Nanobody edits at the edge strand of citrate lyase acyl carrier protein

A nanobody meeting this bacterial target faces a mixed surface. The target strand I29 to N34 offers backbone groups that need hydrogen-bonding partners, along with greasy side chains at I29, L31 and I33. Around it lie acids (D28, D30, D43, D51) and bases (R46, R55, R59), so a charge that suits one spot may clash a few residues away. The starting nanobody lays its CDR3 along the strand, while CDR1, CDR2 and some framework residues cover the neighbouring helices.

Target sequence: MKINQPAVAGTLESGDVMIRIAPLDTQDIDLQINSSVEKQFGDAIRTTILDVLARYNVRGVQLNVDDKGALDCILRARLEALLARASGIPALPWEDCQ
Starting nanobody sequence: QVQLVESGGGLVQAGGSLRLSCAASGRTSRIYQMGWFRQAPGKEREFVAAIRSKDGSPYYADSVKGRFTISRDNAKNTVYLQMNSLKPEDTAVYYCAALAESIRRENRYHYRFYWGQGTQVTVSS

Here is the predicted structure of the unmutated complex.
């Protein structure tokens, strides 16, 4: 999956997470994580993000994550939606509707 | 500054097994995870399996679950991919990859990918 445009997903509401993505000119991954529970769950948030990026073969991105206590399943869902938007490919949710 | 050397590729009949190895050298203390990607001719490189350095947790692409097993030798900075029940669809160049943390500040993390040279796996019917 190629990331070719910036995108945003999620909200800053309690129990949600807002994630911003932008492409980089390198193959590196740059994560900024701001979480209301960062000291307790920051490693888990980072692990979930890196797992999802690996599954979709996503490299060369900057992510800014503003977590307001999202469950792991919400974080995964927001990140998957974000990646679909940023790739310019409506592959997973839109291919069935088109 | 991480160097990856793969071995163990080859030709095998369908249903057979192969074991790939990847040895890491250089600044290995910063490796967050190691794993395997593969690329068939005319296709994009796809994720196969990875293993975290911290706790040895493995994870797999759906296409290889139950057939492939990733493991690591902590003392040697080496990861292995045991490939069982091989299918012609598994034919590809297999690349070892390492994700290494290069910058860590309070809540900011920077990761760099390092790649091996690739090893050919061919599964004949």
């Amino acid at each position: 999956m190629k990331i070719n445009q910036p995108a945003v997903a999620g909200t800053l509401e309690s129990g949600d997470v807002m994630i911003r993505i932008a492409p980089l000119d390198t193959q590196d991954i740059d994560l900024q994580i701001n979480s209301s529970v960062e000291k307790q769950f920051g490693d888990a948030i980072r692990t979930t993000i890196l797992d999802v990026l690996a599954r979709y073969n996503v490299r060369g991105v900057q992510l800014n994550v503003d977590d307001k206590g999202a469950l792991d399943c919400i974080l995964r869902a927001r990140l998957e939606a974000l990646l679909a938007r940023a790739s310019g490919i409506p592959a997973l949710p839109w291919e069935d509707c088109q | 500054q991480v160097q990856l050397v793969e071995s163990g590729g080859g030709l095998v009949q369908a249903g057979g097994s192969l074991r790939l190895s990847c040895a890491a050298s250089g600044r290995t203390s910063r490796i967050y995870q190691m794993g395997w990607f593969r690329q068939a001719p005319g296709k994009e490189r796809e994720f196969v399996a990875a293993i975290r350095s911290k706790d040895g947790s493995p994870y797999y692409a759906d296409s290889v679950k139950g057939r492939f097993t990733i493991s690591r030798d902590n003392a040697k900075n080496t990861v292995y991919l045991q490939m069982n029940s091989l299918k012609p669809e598994d034919t590809a160049v297999y690349y070892c990859a390492a994700l290494a943390e290069s910058i860590r500040r309070e809540n900011r993390y920077h990761y760099r990918f390092y790649w091996g040279q690739g090893t050919q796996v061919t599964v004949s019917s």

Residues are numbered sequentially along each chain. Structures and outcomes alike are computed, not measured, so experiments could tell a different story. Each mutant is compared with the parent, the best design so far, and replaces it only if predicted to bind better; otherwise its edits are dropped.

1. Does combining L99K with F113L impair predicted binding to the target? Both residues sit in CDR3. In the parent, L99 packs on the target's L50, and F113 packs on I29 and R59. Yes, binding is predicted to be impaired. K99 now hydrogen-bonds to the backbone of V58, and L113 touches Q27 instead. A likely reason is that a charged lysine suits greasy L50 less well than leucine does, though the two edits are not separated.

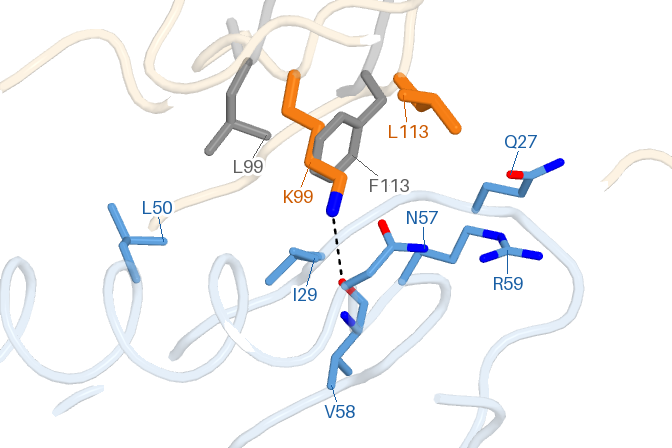
Close-up of L99K and F113L, with the old side chains gray, the new ones orange and the target's residues blue, including L50, V58, Q27 and R59. Here and below, any dashes link polar atoms that lie close in one sampled model; the discussion ignores those that don't recur across predictions.

2. Does P58T do anything to predicted binding at all? P58 lies in CDR2 and has no steady contact with the target. Not really: the mutant is predicted to be neutral. T58 makes no steady contact either. Nearby, Y59 stops packing on A54, with no visible penalty. A residue that faces no partner probably has little to lose.

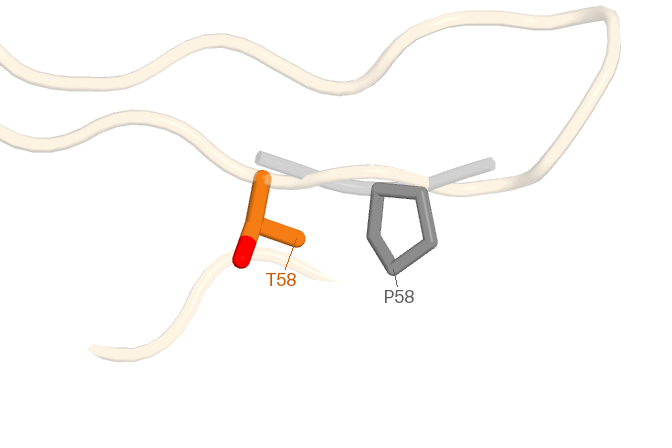
Close-up of P58T, with no target residue close enough to be drawn.

3. Is Y111M favourable or unfavourable for predicted binding? Y111, in CDR3, pairs backbone to backbone with I29, packs on I29, L31 and L50, and hydrogen-bonds to R46. It is unfavourable, and by a large margin in the prediction. The model no longer settles on a trustworthy placement, so new contacts cannot be read. Methionine is greasy but has neither an aromatic ring nor a hydroxyl, which may be why it cannot stand in for tyrosine.

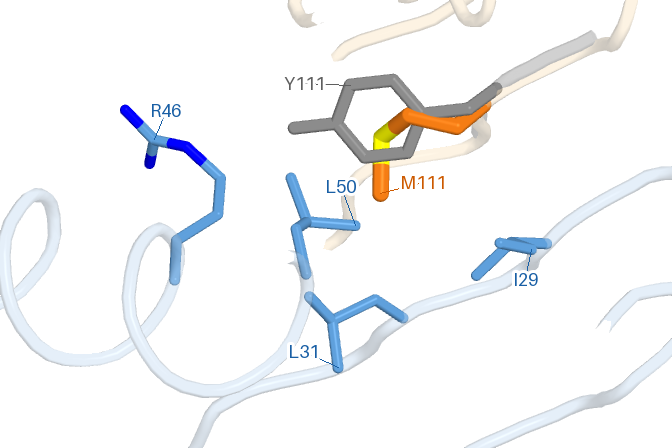
Close-up of Y111M, with target residues I29, L31, R46 and L50.

4. Tag the mutant carrying E101K and R108G: better, worse or tie? Both edits fall in CDR3, where E101 forms a salt bridge with R46 and R108 forms one with D30. Worse, and far worse as predicted. Again no reliable pose emerges. The likely trouble is charge: K101 would bring a positive group towards R46, while G108 has nothing to offer D30. Which edit costs more is unknown.

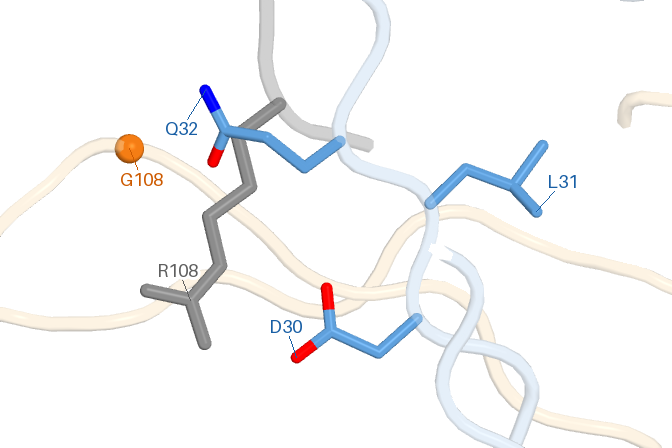
Close-up of R108G, laid onto the earlier design's pose, with target residues D30, L31 and Q32.

5. Does Y109P impair predicted binding? Y109 sits mid-CDR3, paired backbone to backbone with L31 and packed on L31, I33 and R46. Yes, the model expects weaker binding. P109 only grazes I29, D30 and L31, and the backbone pairing is gone. Proline has no backbone N–H and no aromatic ring, so it is probably a poor fit beside a strand. A new hydrogen bond from R108 to Q32 does not make up for this.

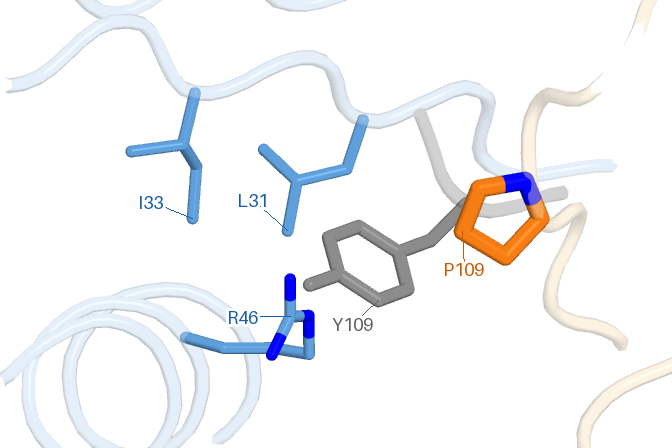
Close-up of Y109P, with target residues L31, I33 and R46.

6. Does Y109D do anything to predicted binding? The same tyrosine, with the same strand pairing and packing, now gives way to an acid. Yes, it is predicted to weaken binding severely. D109 keeps the backbone pairing with L31 and even gains a salt bridge with R46, but the packing on L31 and I33 disappears, as does E101's salt bridge with R46. A small charged group probably cannot replace a broad ring over greasy residues.

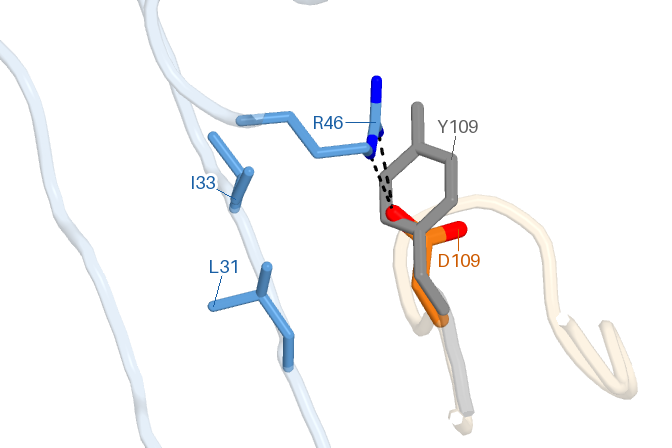
Close-up of Y109D, with target residues L31, I33 and R46.

7. Is Y32L favourable or unfavourable for predicted binding? Y32, in CDR1, hydrogen-bonds to T47 and packs on L50. Unfavourable, according to the model. L32 makes only slight contact with L50. Q33 gains a hydrogen bond to D51, but E101 loses its salt bridge with R46. One reading is that leucine offers nothing polar next to T47.

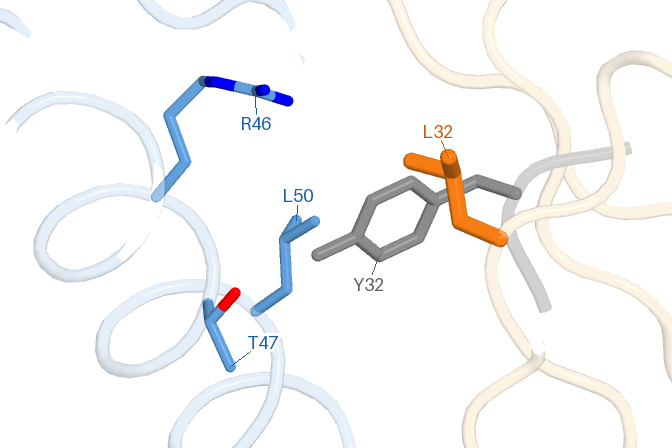
Close-up of Y32L, with target residues R46, T47 and L50.

8. Tag the mutant carrying N107Q and Y109F: better, worse or tie? In CDR3, N107 pairs with I33 through its backbone, and its side chain hydrogen-bonds to Q32, N34 and the backbone of I33. Y109 pairs with L31 and packs on L31, I33 and R46. A predicted tie. Q107 keeps the backbone pairing and reaches E38, while F109 keeps all of the tyrosine's listed contacts. Both replacements are close in character to the originals, which fits a neutral result.

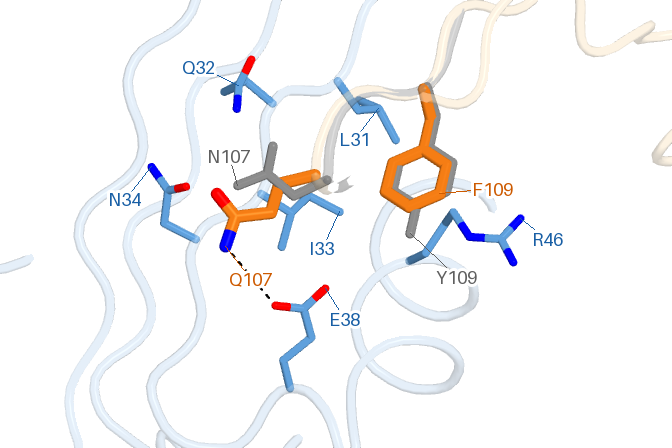
Close-up of N107Q and Y109F, with target residues including I33, N34, E38 and L31.

9. Does R104K impair predicted binding? R104, in CDR3, lies near the target's R46, positive against positive. No; predicted binding is left intact. K104 sits in the same awkward spot beside R46. Because the edit preserves the charge, it probably neither relieves nor deepens the repulsion.

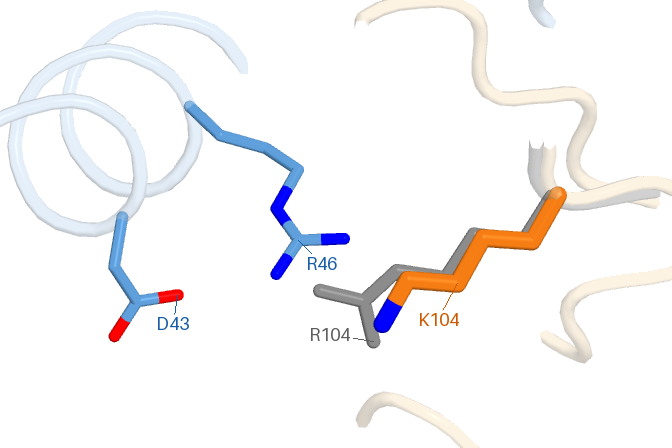
Close-up of R104K, with target residues D43 and R46.

10. Does E106M together with R112N do anything to predicted binding? Both are CDR3 positions. E106 scarcely meets E38, while R112 packs on D28 and forms a salt bridge with it. Not really; the prediction is neutral. M106 has no steady contact, and N112 replaces the salt bridge with a hydrogen bond to D28. Keeping a polar partner for that acid may be enough here, with H110 also gaining a hydrogen bond to D30.

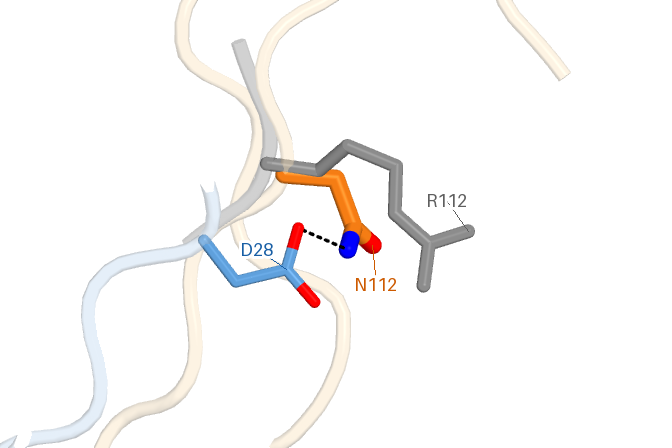
Close-up of R112N, with target residue D28.

11. Is the pair Y111F and F113W favourable or unfavourable for predicted binding? Y111 pairs with I29, packs on I29, L31 and L50, and hydrogen-bonds to R46; its CDR3 neighbour F113 packs on I29 and R59. Unfavourable, the model says. F111 keeps the backbone pairing but loses the hydrogen bond to R46 and the packing on L31. W113 packs on Q27 and R59. The missing hydroxyl at 111 may contribute, but the pair cannot be untangled.

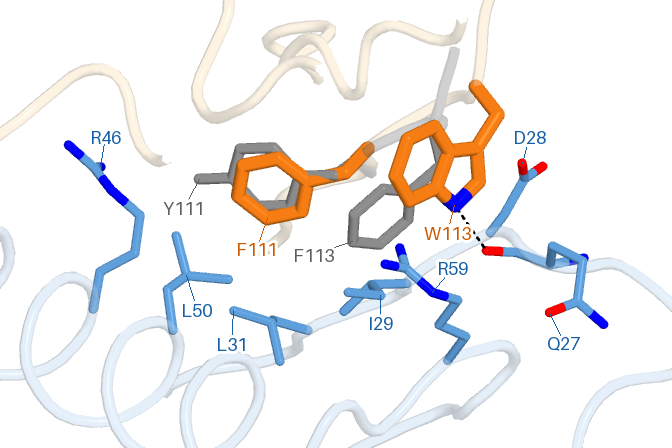
Close-up of Y111F and F113W, with target residues including I29, R46, Q27 and R59.

12. Tag the mutant carrying R52E and E101D: better, worse or tie? R52, in CDR2, packs on T47 and forms a salt bridge with D51; E101, in CDR3, does the same with R46. Worse, by a wide predicted margin. No dependable pose remains to inspect. E52 would set one acid against another at D51, a plausible cause, although the shorter D101 could also matter.

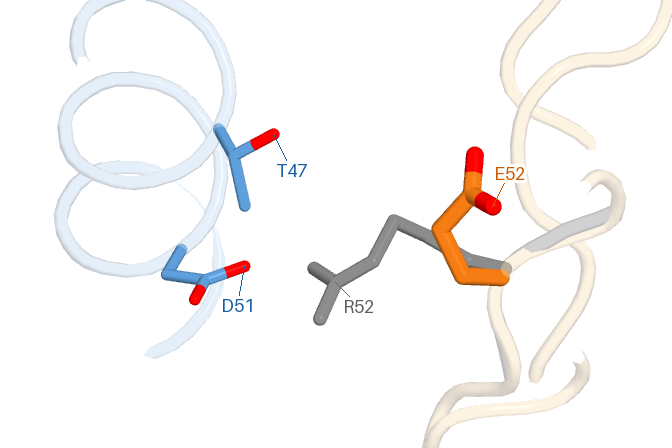
Close-up of R52E, laid onto the earlier design's pose, with target residues T47 and D51.

13. Does F113P impair predicted binding? This time F113, which packs on I29 and R59 near the end of CDR3, is changed alone. No, it improves binding in the prediction, and the mutant becomes the new parent. P113 packs on Q27 and R59, while L99 loses its packing on L50. The contacts do not explain the gain, since W113 touched the same two target residues in a weaker mutant. Proline's stiffness may help the loop hold its shape, but that is a guess.

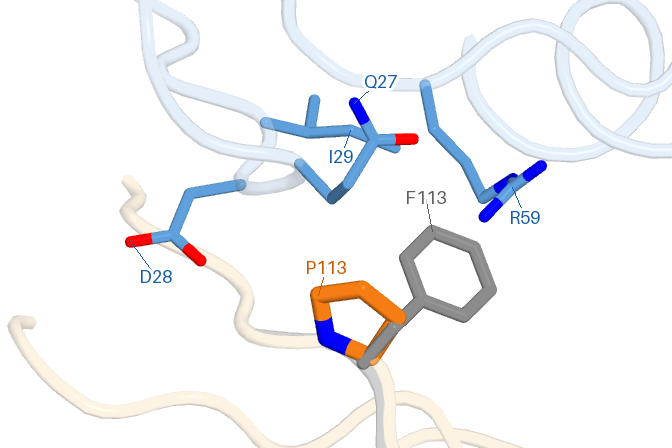
Close-up of F113P, with target residues Q27, D28, I29 and R59.

14. Does R112A do anything to predicted binding? In the parent, which now carries P113, R112 forms a salt bridge with D28. Yes, it is expected to weaken binding. A112 hardly reaches D28, and the hydrogen bond from Y32 to T47 is also lost. Alanine is small and uncharged, so D28 is probably left without a partner.

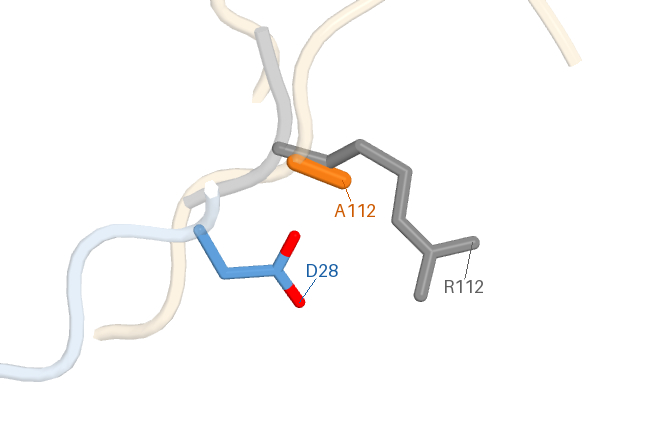
Close-up of R112A, with target residue D28.

15. Is R112K favourable or unfavourable for predicted binding? The same salt bridge with D28 is at stake. Neither; the model rates it neutral. K112 rebuilds the salt bridge, and the only listed loss is N107's packing on I33. A positive charge near D28 seems to matter more than which residue carries it.

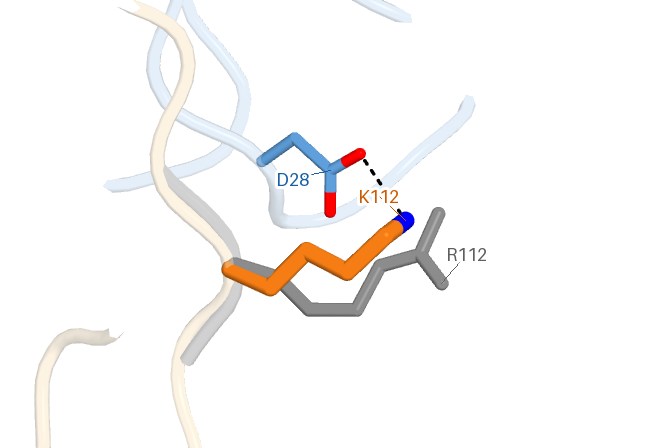
Close-up of R112K, with target residue D28.

16. Tag the mutant carrying R52V and Y109P: better, worse or tie? R52 packs on T47 and bridges to D51; Y109 pairs with L31 and packs on L31, I33 and R46. Worse, and far worse as predicted. The model gives no pose worth reading. V52 cannot form a salt bridge with D51, and this may add to the harm seen with Y109P alone, though that earlier test used a different parent.

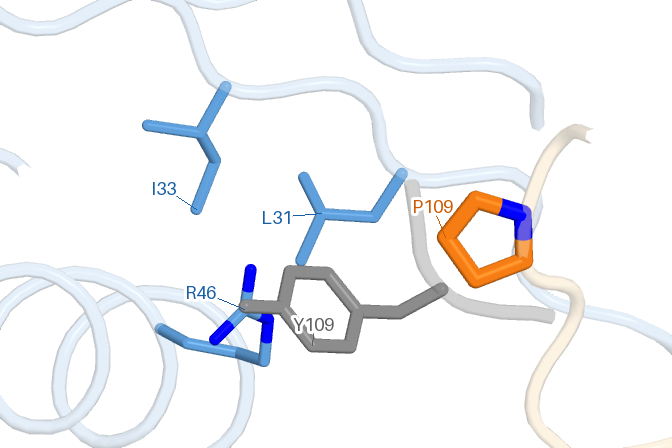
Close-up of Y109P, with target residues L31, I33 and R46.

17. Does K54I with Y109A impair predicted binding? K54, in CDR2, forms a salt bridge with D43, and Y109 has its usual pairing and packing on the strand. Yes, binding is predicted to suffer. I54 finds no steady contact. A109 keeps the backbone pairing with L31 but none of the packing, probably because alanine is too small. R104 picks up a salt bridge with D43, yet E101 and Y111 both lose their links to R46.

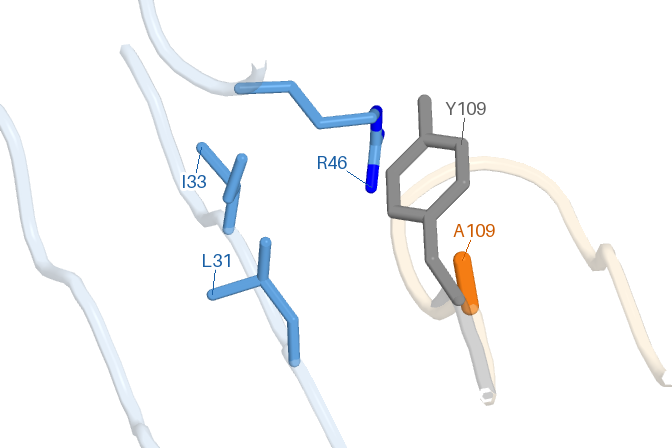
Close-up of Y109A, with target residues L31, I33 and R46.

18. Does Q33L with Y111F do anything to predicted binding? Q33, in CDR1, just brushes A54; Y111 pairs with I29, packs on I29, L31 and L50, and hydrogen-bonds to R46. Yes, it is predicted to weaken it greatly. L33 adds only a slight touch on L50. F111 keeps its pairing but loses L31 and the hydrogen bond to R46. Y109 gains one to R46, while E101's salt bridge there breaks. Losing the hydroxyl at 111 is again a suspect, not a proven cause.

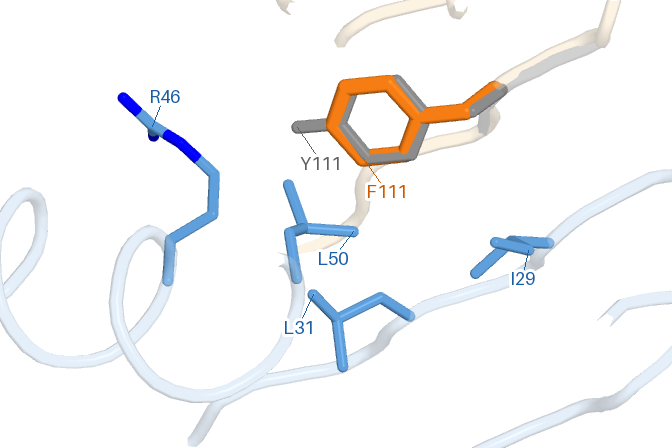
Close-up of Y111F, with target residues I29, L31, R46 and L50.

19. Is the pair Y32T and K54L favourable or unfavourable for predicted binding? Y32 hydrogen-bonds to T47 and packs on L50, and K54 forms a salt bridge with D43. Favourable, the model predicts, and this mutant becomes the parent. T32 makes slight contact with L50, and L54 with D43 and T47. L99 packs on L50 again and Y109 gains a hydrogen bond to E38, but E101 loses its salt bridge with R46. The contacts do not clearly account for the gain, and neither edit can claim it alone.

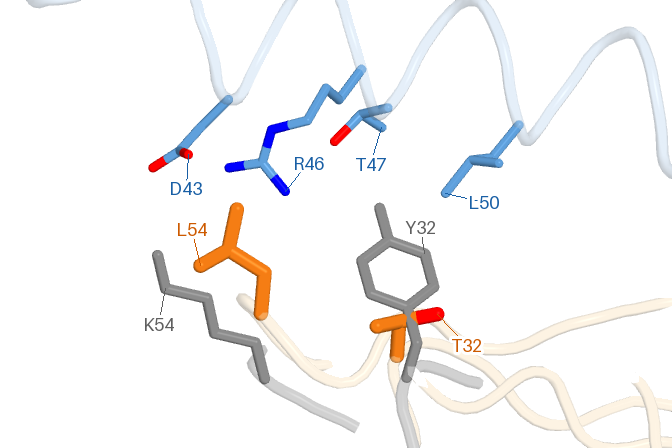
Close-up of Y32T and K54L, with target residues D43, R46, T47 and L50.

This last mutant is the overall best. It carries Y32T, K54L and F113P, and is predicted to bind far better than the starting nanobody.

Final nanobody sequence: QVQLVESGGGLVQAGGSLRLSCAASGRTSRITQMGWFRQAPGKEREFVAAIRSLDGSPYYADSVKGRFTISRDNAKNTVYLQMNSLKPEDTAVYYCAALAESIRRENRYHYRPYWGQGTQVTVSS

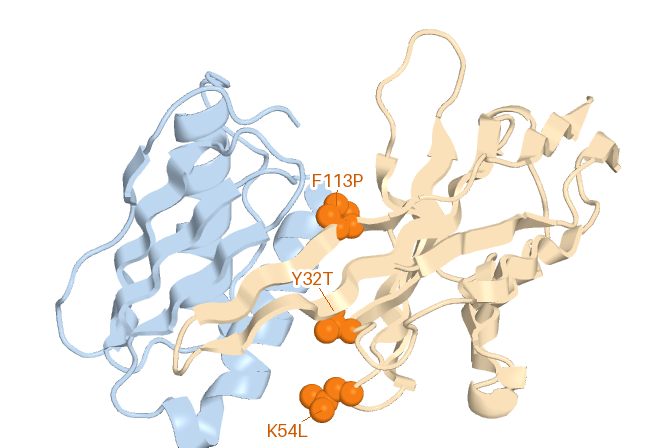
The whole final complex, with the target pale blue, the binder pale orange and the side chains that differ from the start shown as orange spheres.

What does this target want from a binder? The predictions favor a CDR3 that pairs with the strand and covers its greasy side chains. Position 109 wants a large aromatic: proline and aspartate each lose alone, alanine loses in a pair, and phenylalanine is tolerated alongside N107Q. Position 111 favors tyrosine. Methionine alone is very costly, and phenylalanine appears only in losing pairs, so the value of the hydroxyl is likely but not isolated.

Charges should answer the target's own. Position 112 needs a side chain that can engage D28: arginine and lysine serve equally, asparagine holds up in a pair, and alanine falls short. R52 facing D51 and R108 facing D30 look worth keeping, though both were tested only in combination. E101 is less clear: its edits accompany heavy losses, yet the best design does without its salt bridge to R46.

Proline is favored at 113, for reasons the contacts leave open. At 32, leucine alone is unfavourable, while threonine succeeds together with L54, so those two are best treated as a pair. What to avoid is proline or a small or acidic residue at 109, loss of the tyrosine at 111, and an uncharged stub facing D28. Position 58, which touches nothing steadily, offers little to gain or lose.